The starting design was an antibody Fv directed against citrate lyase acyl carrier protein.

Target sequence: MSKKCETAHAGTLESSDVFVRVIPVDTKGVEIELESSVEEIYGDAIRALVLETLKKMKIEGVKLIIQDKGALEYVIKARVQTAILRALGEDKPDWGVL

Starting design: VH: QVQLQESGPGLVKPSQTLSLTCSFSGFSLKTKSNRVGWIRQPSGKGLEWLAHIKADDKKYYNPSLKSRLTISKDTSKNQVSLKITSVTAADTAVYFCARGMFITGAFDSWGQGTLVTVSS VL: DIQMTQSTSSLSASVGDRVTITCRASQSVHGNLNWYQQKPGKAVKLLIYWAKELQSGVPSRFSGSGSGTDYTLTISSLQQEDFATYFCQQDYKYPYTFGQGTKLEIK

A model of the two together, with the target as the first chain:
Amino acid sequence: MSKKCETAHAGTLESSDVFVRVIPVDTKGVEIELESSVEEIYGDAIRALVLETLKKMKIEGVKLIIQDKGALEYVIKARVQTAILRALGEDKPDWGVL
Amino acid sequence: QVQLQESGPGLVKPSQTLSLTCSFSGFSLKTKSNRVGWIRQPSGKGLEWLAHIKADDKKYYNPSLKSRLTISKDTSKNQVSLKITSVTAADTAVYFCARGMFITGAFDSWGQGTLVTVSS
Amino acid sequence: DIQMTQSTSSLSASVGDRVTITCRASQSVHGNLNWYQQKPGKAVKLLIYWAKELQSGVPSRFSGSGSGTDYTLTISSLQQEDFATYFCQQDYKYPYTFGQGTKLEIK
């Protein structure tokens, strides 16, 4: 059975964490739906971090649903990376691009 | 605990406007992750999603009824309203309101439903 | 629109039986599939979201599986309270759409 990009997630809705769900879509590019407890101040920075992370991983054709409960930037990056790798069915991530 | 209750007219004449109100408690549309939607069920038939509204006032309508539907909210009263214009007998159904959450397009809490009959 | 098909409209089963209810989408919904239970005169209840995730408060005898276009709801050991109508729903694309329902009846 061949594996394709499928819906996956990483993280939790607990305080100081972020929940990231990745859904494959037919359109080019990246769609982000963000809800964050710090969105008014940091929403643009979170979106930029997520977009930069996906660009480095060369990922397009996805929608991300992100619910942030005040996670630090390195946690947000890690959850996005993990969700993407799970969506691709990766067993051993290439940490060089992460 | 989350509760939702529908209220409506019971009987509406053809060509009139059907107005429904959802009153809810245990959550708020001040919280950006919440949404409230309307689903209907004609007698002996399946469920049909009609519309939902998010806390940020974004509105989503079933295209098959879009020109006839208006959804709105009153956040301070914990109420969401749906209007359906130009009703016909095909609009006879039990109407449900339900809460949706941010991380899923599922409706995790439903009202009991209110029957609306369109008849002369 | 994505059409959701539950090819079986009615099922008869006995308490203790393993029951499987199927749902087919007209295109892949990529695991964006929910299951509901409806009993007459009662509020509709969410059972499963994301195809496989059990909603809080739902007994562990309920489970969901599937991917792409083909999804199933399984009740591992049917209880008296499980006789109801079951609907699938996709939330992948608007409009959200439901299957026509499968009524589970006492044999």

Residues are numbered sequentially along each chain. All structures and effects on binding were computed, so they are plausible estimates rather than measurements.

The Fv lay mainly against the target's strands. Heavy-chain Phe102 rested on target Glu33, Leu34, Glu35, Ile65 and Gln67, and its CDR-H3 neighbor Ile103 on target Phe19 and Gln67. Heavy-chain Lys32 and Lys54 formed salt bridges with target Glu39 and Glu33, respectively. Light-chain His30 and Asn32 together hydrogen-bonded to target Glu6, Thr7 and Arg21, while light-chain Trp50 covered target His9, Phe19 and Arg21. Light-chain Tyr92 engaged target Ile23 and Pro24, and light-chain Lys93 paired with target Asp26.

## Step 1

Heavy-chain F102E and I103V were computed to be unfavorable, so the starting design was kept. Valine preserved the packing on target Phe19 and Gln67. Glutamate, however, traded the phenyl ring's broad contact for a negative charge near target Glu33, probably the more costly change.

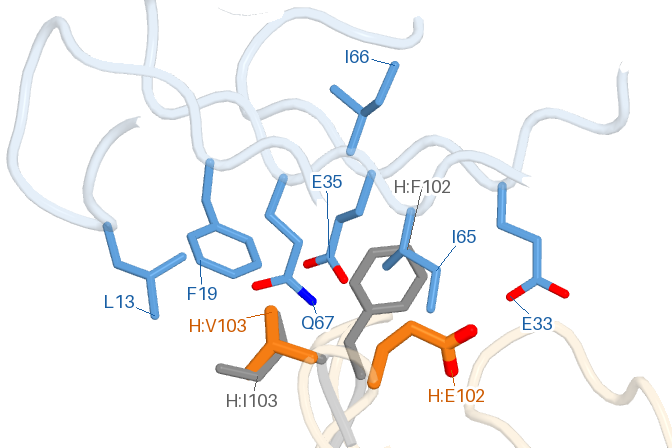
Heavy-chain F102E and I103V near target Phe19, Glu33 and Gln67, with old side chains gray, new ones orange and target residues blue. The close-ups each come from a single predicted structure, whose polar contacts are dashed; the text counts only contacts that most of the models share.

## Step 2

Heavy-chain F102R with light-chain Y92L greatly underperformed the starting design in silico. The complex could not be modelled reliably, leaving the new contacts unknown. Both substitutions removed aromatic rings that had rested on the target, and either could have been responsible.

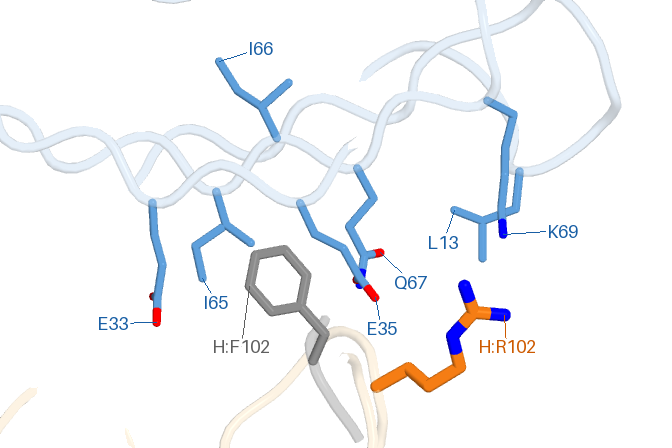
Heavy-chain F102R near target Glu33, Glu35, Ile65 and Gln67.

## Step 3

Light-chain H30Y and G31D, in CDR-L1, were strongly disfavored by the calculation. The histidine had hydrogen-bonded to target Glu6, whereas the glycine had only grazed target Arg21. No dependable binding arrangement emerged to explain the decline.

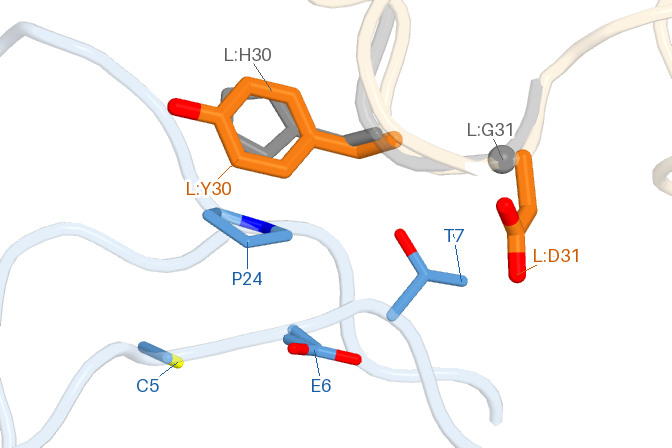
Light-chain H30Y and G31D near target Glu6, Thr7 and Pro24.

## Step 4

With heavy-chain F102Y and light-chain N32V, the Fv was expected to be a much weaker binder. Its placement was uncertain, but a valine side chain cannot make the asparagine's hydrogen bonds to target Thr7 and Arg21, which may have contributed.

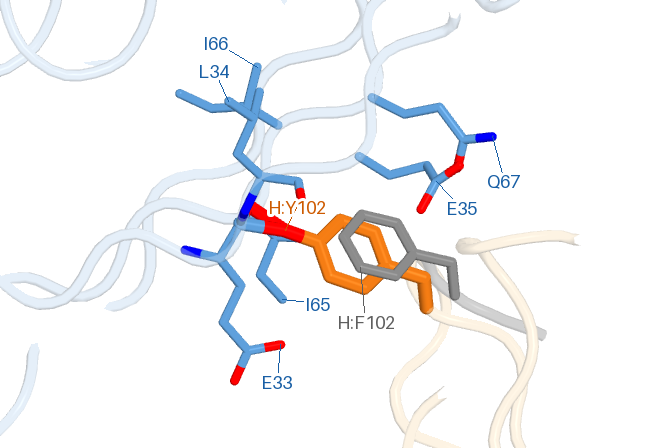
Heavy-chain F102Y near target Glu33, Glu35, Ile65 and Gln67.

## Step 5

Heavy-chain I103V with light-chain N32S and Y92F was computed to be highly unfavorable, and the starting design remained the best so far. The binding geometry was unresolved. Serine has less reach than asparagine and phenylalanine lacks tyrosine's hydroxyl, so hydrogen bonds to target Thr7, Arg21 and Pro24 may have suffered.

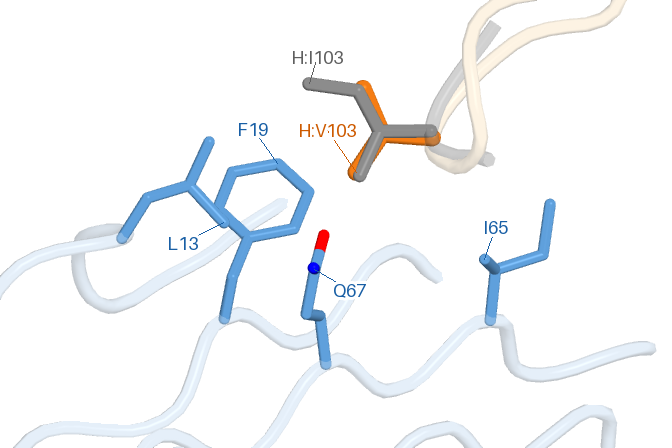
Heavy-chain I103V near target Leu13, Phe19 and Gln67.

## Step 6

Heavy-chain F102L with light-chain Y94T outperformed the starting design in silico, and both were carried forward. Leucine packed on target Glu33 and Ile65, a smaller footprint than phenylalanine's. Light-chain position 94 made no lasting target contact before or after, so the contacts did not explain the gain.

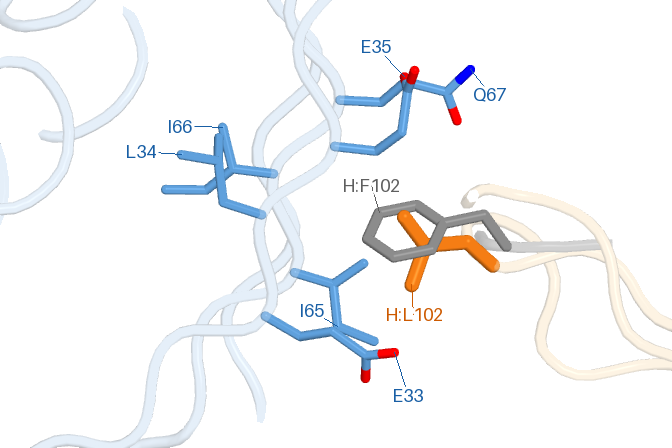
Heavy-chain F102L near target Glu33, Ile65 and Gln67.

## Step 7

Heavy-chain G100E and G105E were favored by the calculation over the step 6 design and were retained. Neither glycine had made steady contact with the target, nor did the glutamate at position 100. Heavy-chain Glu105 formed a salt bridge with target Lys63 and lay against target Ile65, plausibly outweighing its proximity to the like-charged target Glu33.

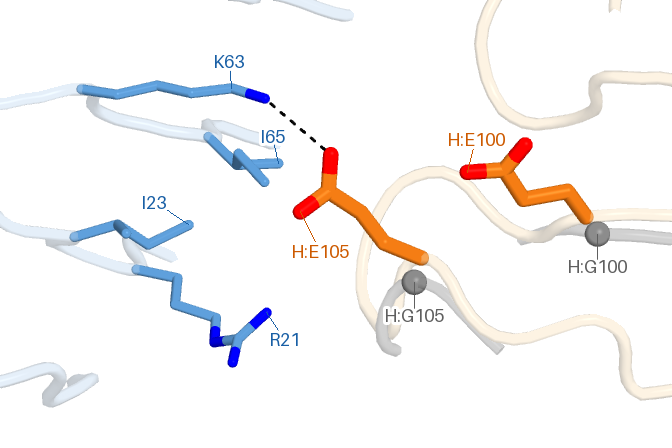
Heavy-chain G100E and G105E with target Arg21, Lys63 and Ile65.

## Step 8

Heavy-chain R35Q with light-chain H30L underperformed the best design so far in silico. Glutamine removed a like charge near target Lys63 but forfeited a salt bridge to target Glu33. Leucine kept the contacts with target Thr7 and Pro24 but lost the hydrogen bond to Glu6. A new bond from heavy-chain Ser33 to target Gln67 apparently did not compensate.

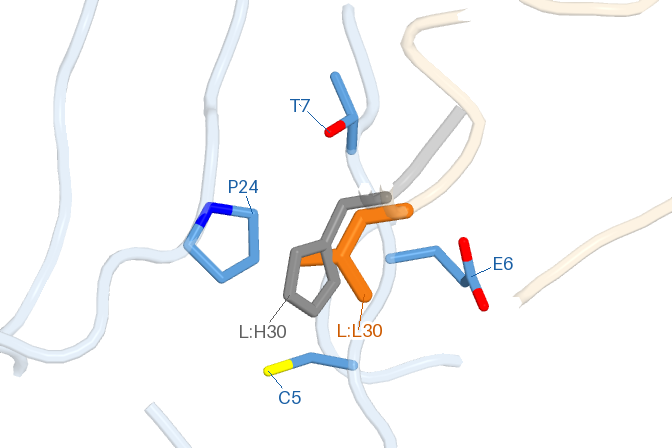
Light-chain H30L near target Glu6, Thr7 and Pro24.

## Step 9

Heavy-chain I103L and E105D were computed to be unfavorable and were dropped. Leucine stayed on target Leu13 and Phe19, losing contact with Gln67 while gaining a backbone hydrogen bond to Arg21. The shorter aspartate paired with target Arg21 instead of Lys63 and left Ile65, suggesting that reach mattered as well as charge.

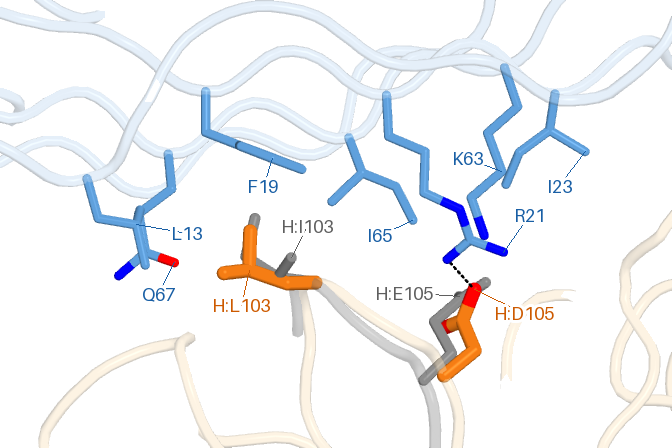
Heavy-chain I103L and E105D near target Phe19, Arg21, Lys63 and Ile65.

## Step 10

Heavy-chain Y60D and I103R with light-chain G31D gave a design expected to be a stronger binder, which became the best so far. Arginine kept the packing on target Leu13 and Phe19, as its long aliphatic stem allows, and added backbone hydrogen bonds to target Arg21 and Gln67. Heavy-chain Thr104 and Lys32 gained hydrogen bonds to target Arg21 and Leu34, respectively. Neither aspartate made steady target contact, although indirect contributions remained possible.

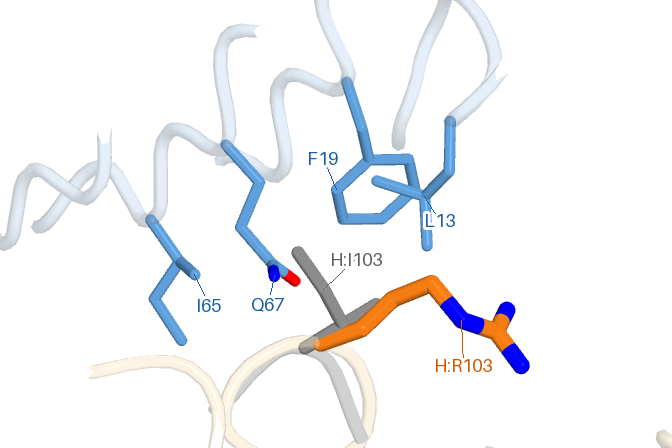
Heavy-chain I103R near target Leu13, Phe19 and Gln67.

## Step 11

Heavy-chain L102V with light-chain N32G was strongly disfavored by the calculation relative to the step 10 design. Valine scarcely reached target Glu33, Ile65 and Gln67, and glycine lost the hydrogen bonds to target Thr7 and Arg21. The salt bridge from heavy-chain Lys54 to target Glu33 also disappeared. The smaller residues seemed to loosen the interface.

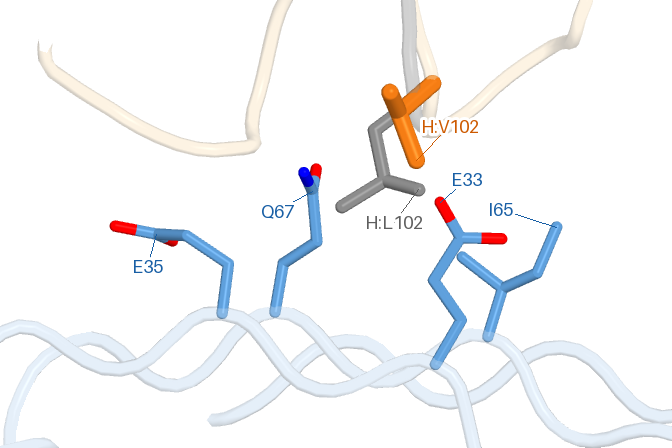
Heavy-chain L102V near target Glu33, Ile65 and Gln67.

## Step 12

Heavy-chain S33Y and R103Y underperformed by a wide margin in silico. Heavy-chain Tyr33 packed on target Glu35 and Gln67, which serine had only brushed, and hydrogen-bonded to target Lys69. Heavy-chain Tyr103 still covered target Leu13 and Phe19, but both it and neighboring Thr104 now lacked backbone bonds to target Arg21. That loss may have outweighed the added contact.

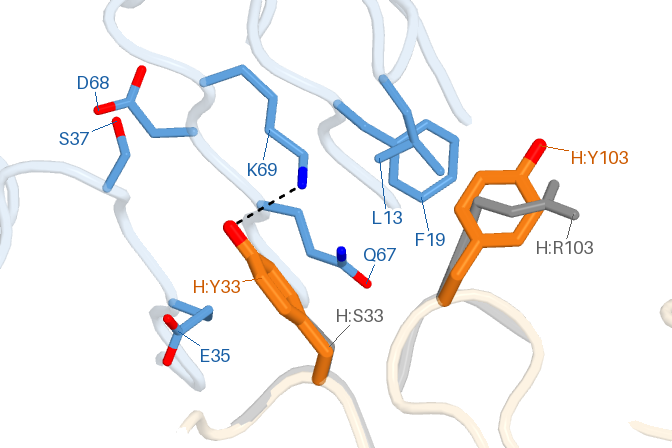
Heavy-chain S33Y and R103Y near target Phe19, Glu35, Gln67 and Lys69.

## Step 13

Heavy-chain R103L and E105L were expected to yield a weaker binder. The leucines maintained packing on target Leu13, Phe19 and Ile65. Missing were the backbone bond to target Gln67 and the glutamate's salt bridges, which by then reached both target Arg21 and Lys63. Nonpolar contact alone appeared insufficient here.

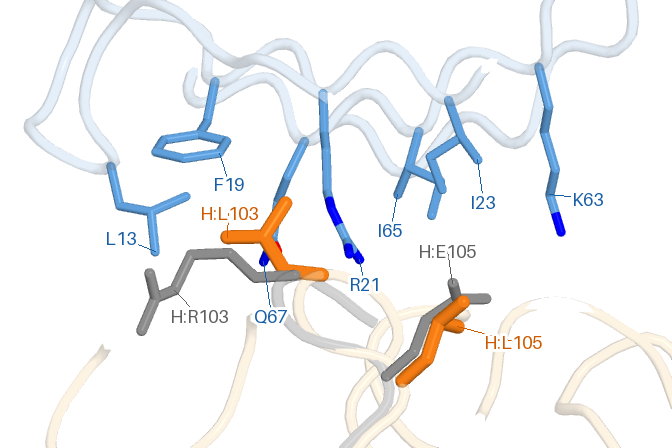
Heavy-chain R103L and E105L near target Phe19, Arg21, Lys63 and Gln67.

## Step 14

Heavy-chain K32F and T104Y were computed to be highly unfavorable. Phenylalanine still touched target Glu35 but lost the lysine's salt bridge to Glu39 and hydrogen bond to the Leu34 backbone. Tyrosine only skimmed target Arg21, where threonine had made a backbone hydrogen bond. These polar losses probably contributed to the decline.

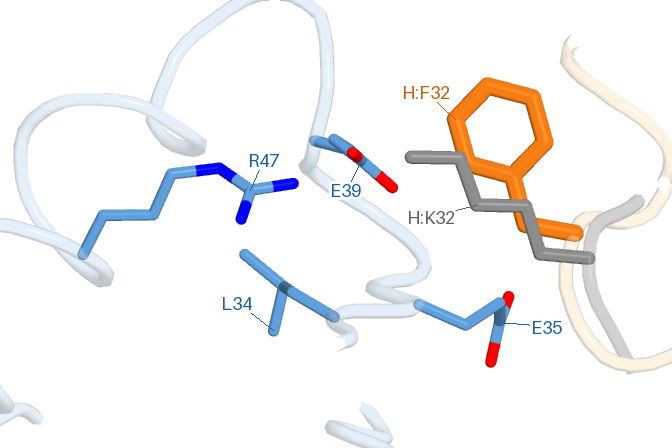
Heavy-chain K32F near target Leu34, Glu35, Glu39 and Arg47.

## Step 15

Heavy-chain L102F and R103I, both returns to starting residues, were disfavored by the calculation. Phenylalanine extended the packing to target Leu34, Glu35 and Ile66, but isoleucine contacted only target Phe19. The loop's backbone bonds to target Arg21 and Gln67 vanished, and they may have been worth more than the wider footprint.

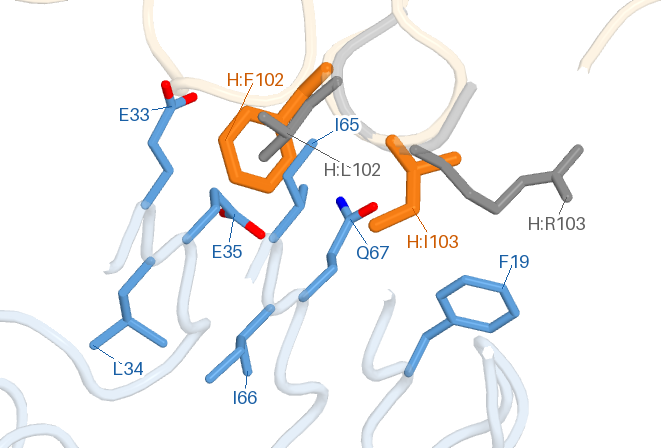
Heavy-chain L102F and R103I near target Phe19, Glu33, Ile65 and Gln67.

## Step 16

Heavy-chain S33L with light-chain Q27H and W50Y greatly underperformed in silico. Leucine gained packing on target Glu35 and Gln67, while light-chain position 27 still had no steady contact. Tyrosine lay on target Thr7 and Arg21 but lost the tryptophan's contacts with His9 and Phe19, suggesting that the larger ring spanned this patch better.

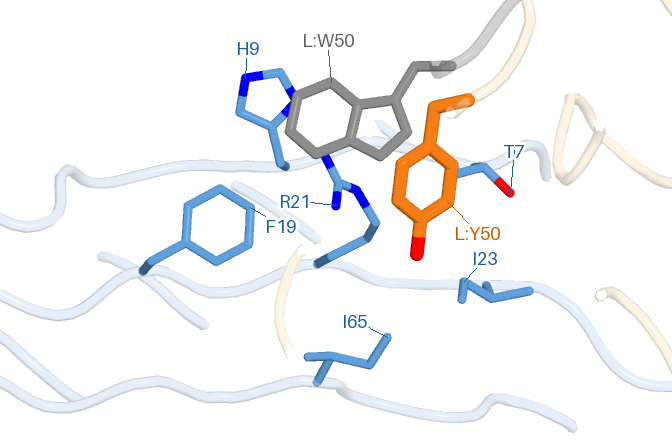
Light-chain W50Y near target Thr7, His9, Phe19 and Arg21.

## Step 17

With light-chain N32W and Y92F, the design was expected to be a much weaker binder. No trustworthy model of the complex resulted. Tryptophan may have crowded the asparagine's site at target Thr7 and Arg21, and removing the tyrosine hydroxyl may have cost the bond to the target Pro24 backbone.

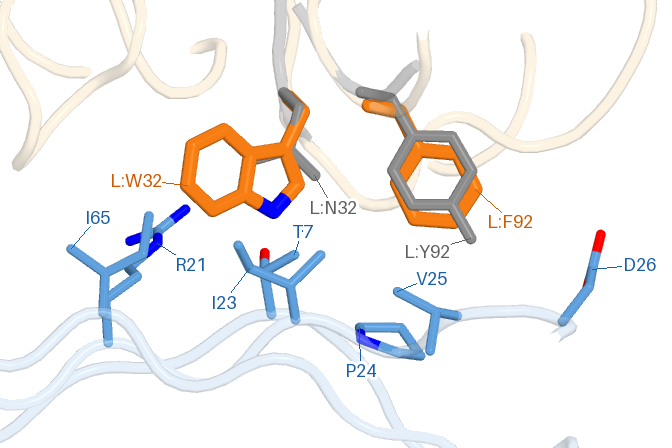
Light-chain N32W and Y92F near target Thr7, Arg21, Ile23 and Pro24.

## Step 18

Light-chain H30Y and Y92M were computed to be unfavorable. The new tyrosine rested on target Glu6 without the histidine's hydrogen bond to it. Methionine likewise kept the packing on target Ile23 and Pro24 but lost the bond to the Pro24 backbone. Filling these sites apparently did not replace their polar interactions.

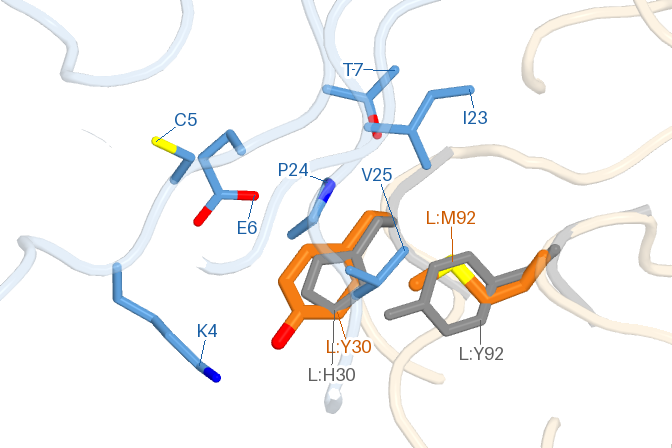
Light-chain H30Y and Y92M near target Glu6, Thr7, Ile23 and Pro24.

## Final design

The step 10 design was the best overall and far outperformed the starting design in silico. It carried heavy-chain Y60D, G100E, F102L, I103R and G105E, and light-chain G31D and Y94T.

Final design: VH: QVQLQESGPGLVKPSQTLSLTCSFSGFSLKTKSNRVGWIRQPSGKGLEWLAHIKADDKKDYNPSLKSRLTISKDTSKNQVSLKITSVTAADTAVYFCAREMLRTEAFDSWGQGTLVTVSS VL: DIQMTQSTSSLSASVGDRVTITCRASQSVHDNLNWYQQKPGKAVKLLIYWAKELQSGVPSRFSGSGSGTDYTLTISSLQQEDFATYFCQQDYKTPYTFGQGTKLEIK

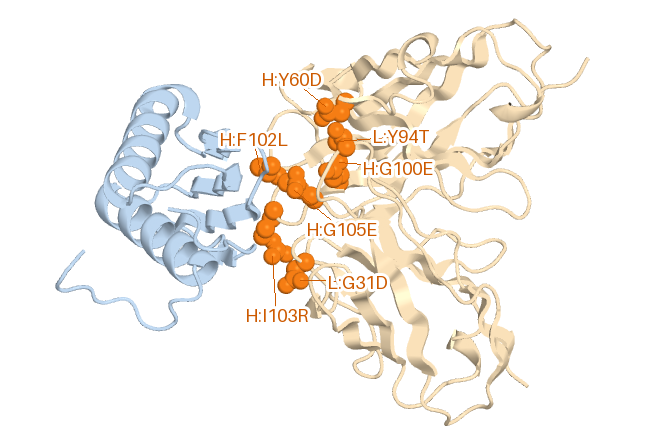
The final complex, with the target pale blue, the binder pale orange and side chains that differ from the start as orange spheres.

Because every step combined substitutions, preferences at single positions remained inferences. In the heavy chain, the predictions favored a medium-sized nonpolar Leu102 against target Glu33, Ile65 and Gln67. They also favored heavy-chain Arg103 over target Leu13 and Phe19, with the loop backbone bonded to target Arg21 and Gln67, and a long acidic side chain at heavy-chain position 105 reaching target Arg21 and Lys63. Positive charges at heavy-chain Lys32, Arg35 and Lys54 complemented target Glu39 and Glu33.

In the light chain, the predictions favored keeping His30, Asn32 and Tyr92 as hydrogen-bonding partners for target Glu6, Thr7, Arg21 and the Pro24 backbone, and light-chain Trp50 as a broad aromatic cover for target His9 and Phe19. The salt bridge from light-chain Lys93 to target Asp26 persisted, though that position was never varied. The calculation disfavored designs that shortened these contacting side chains, put an acid at heavy-chain position 102, or exchanged hydrogen bonds and salt bridges for bulk alone.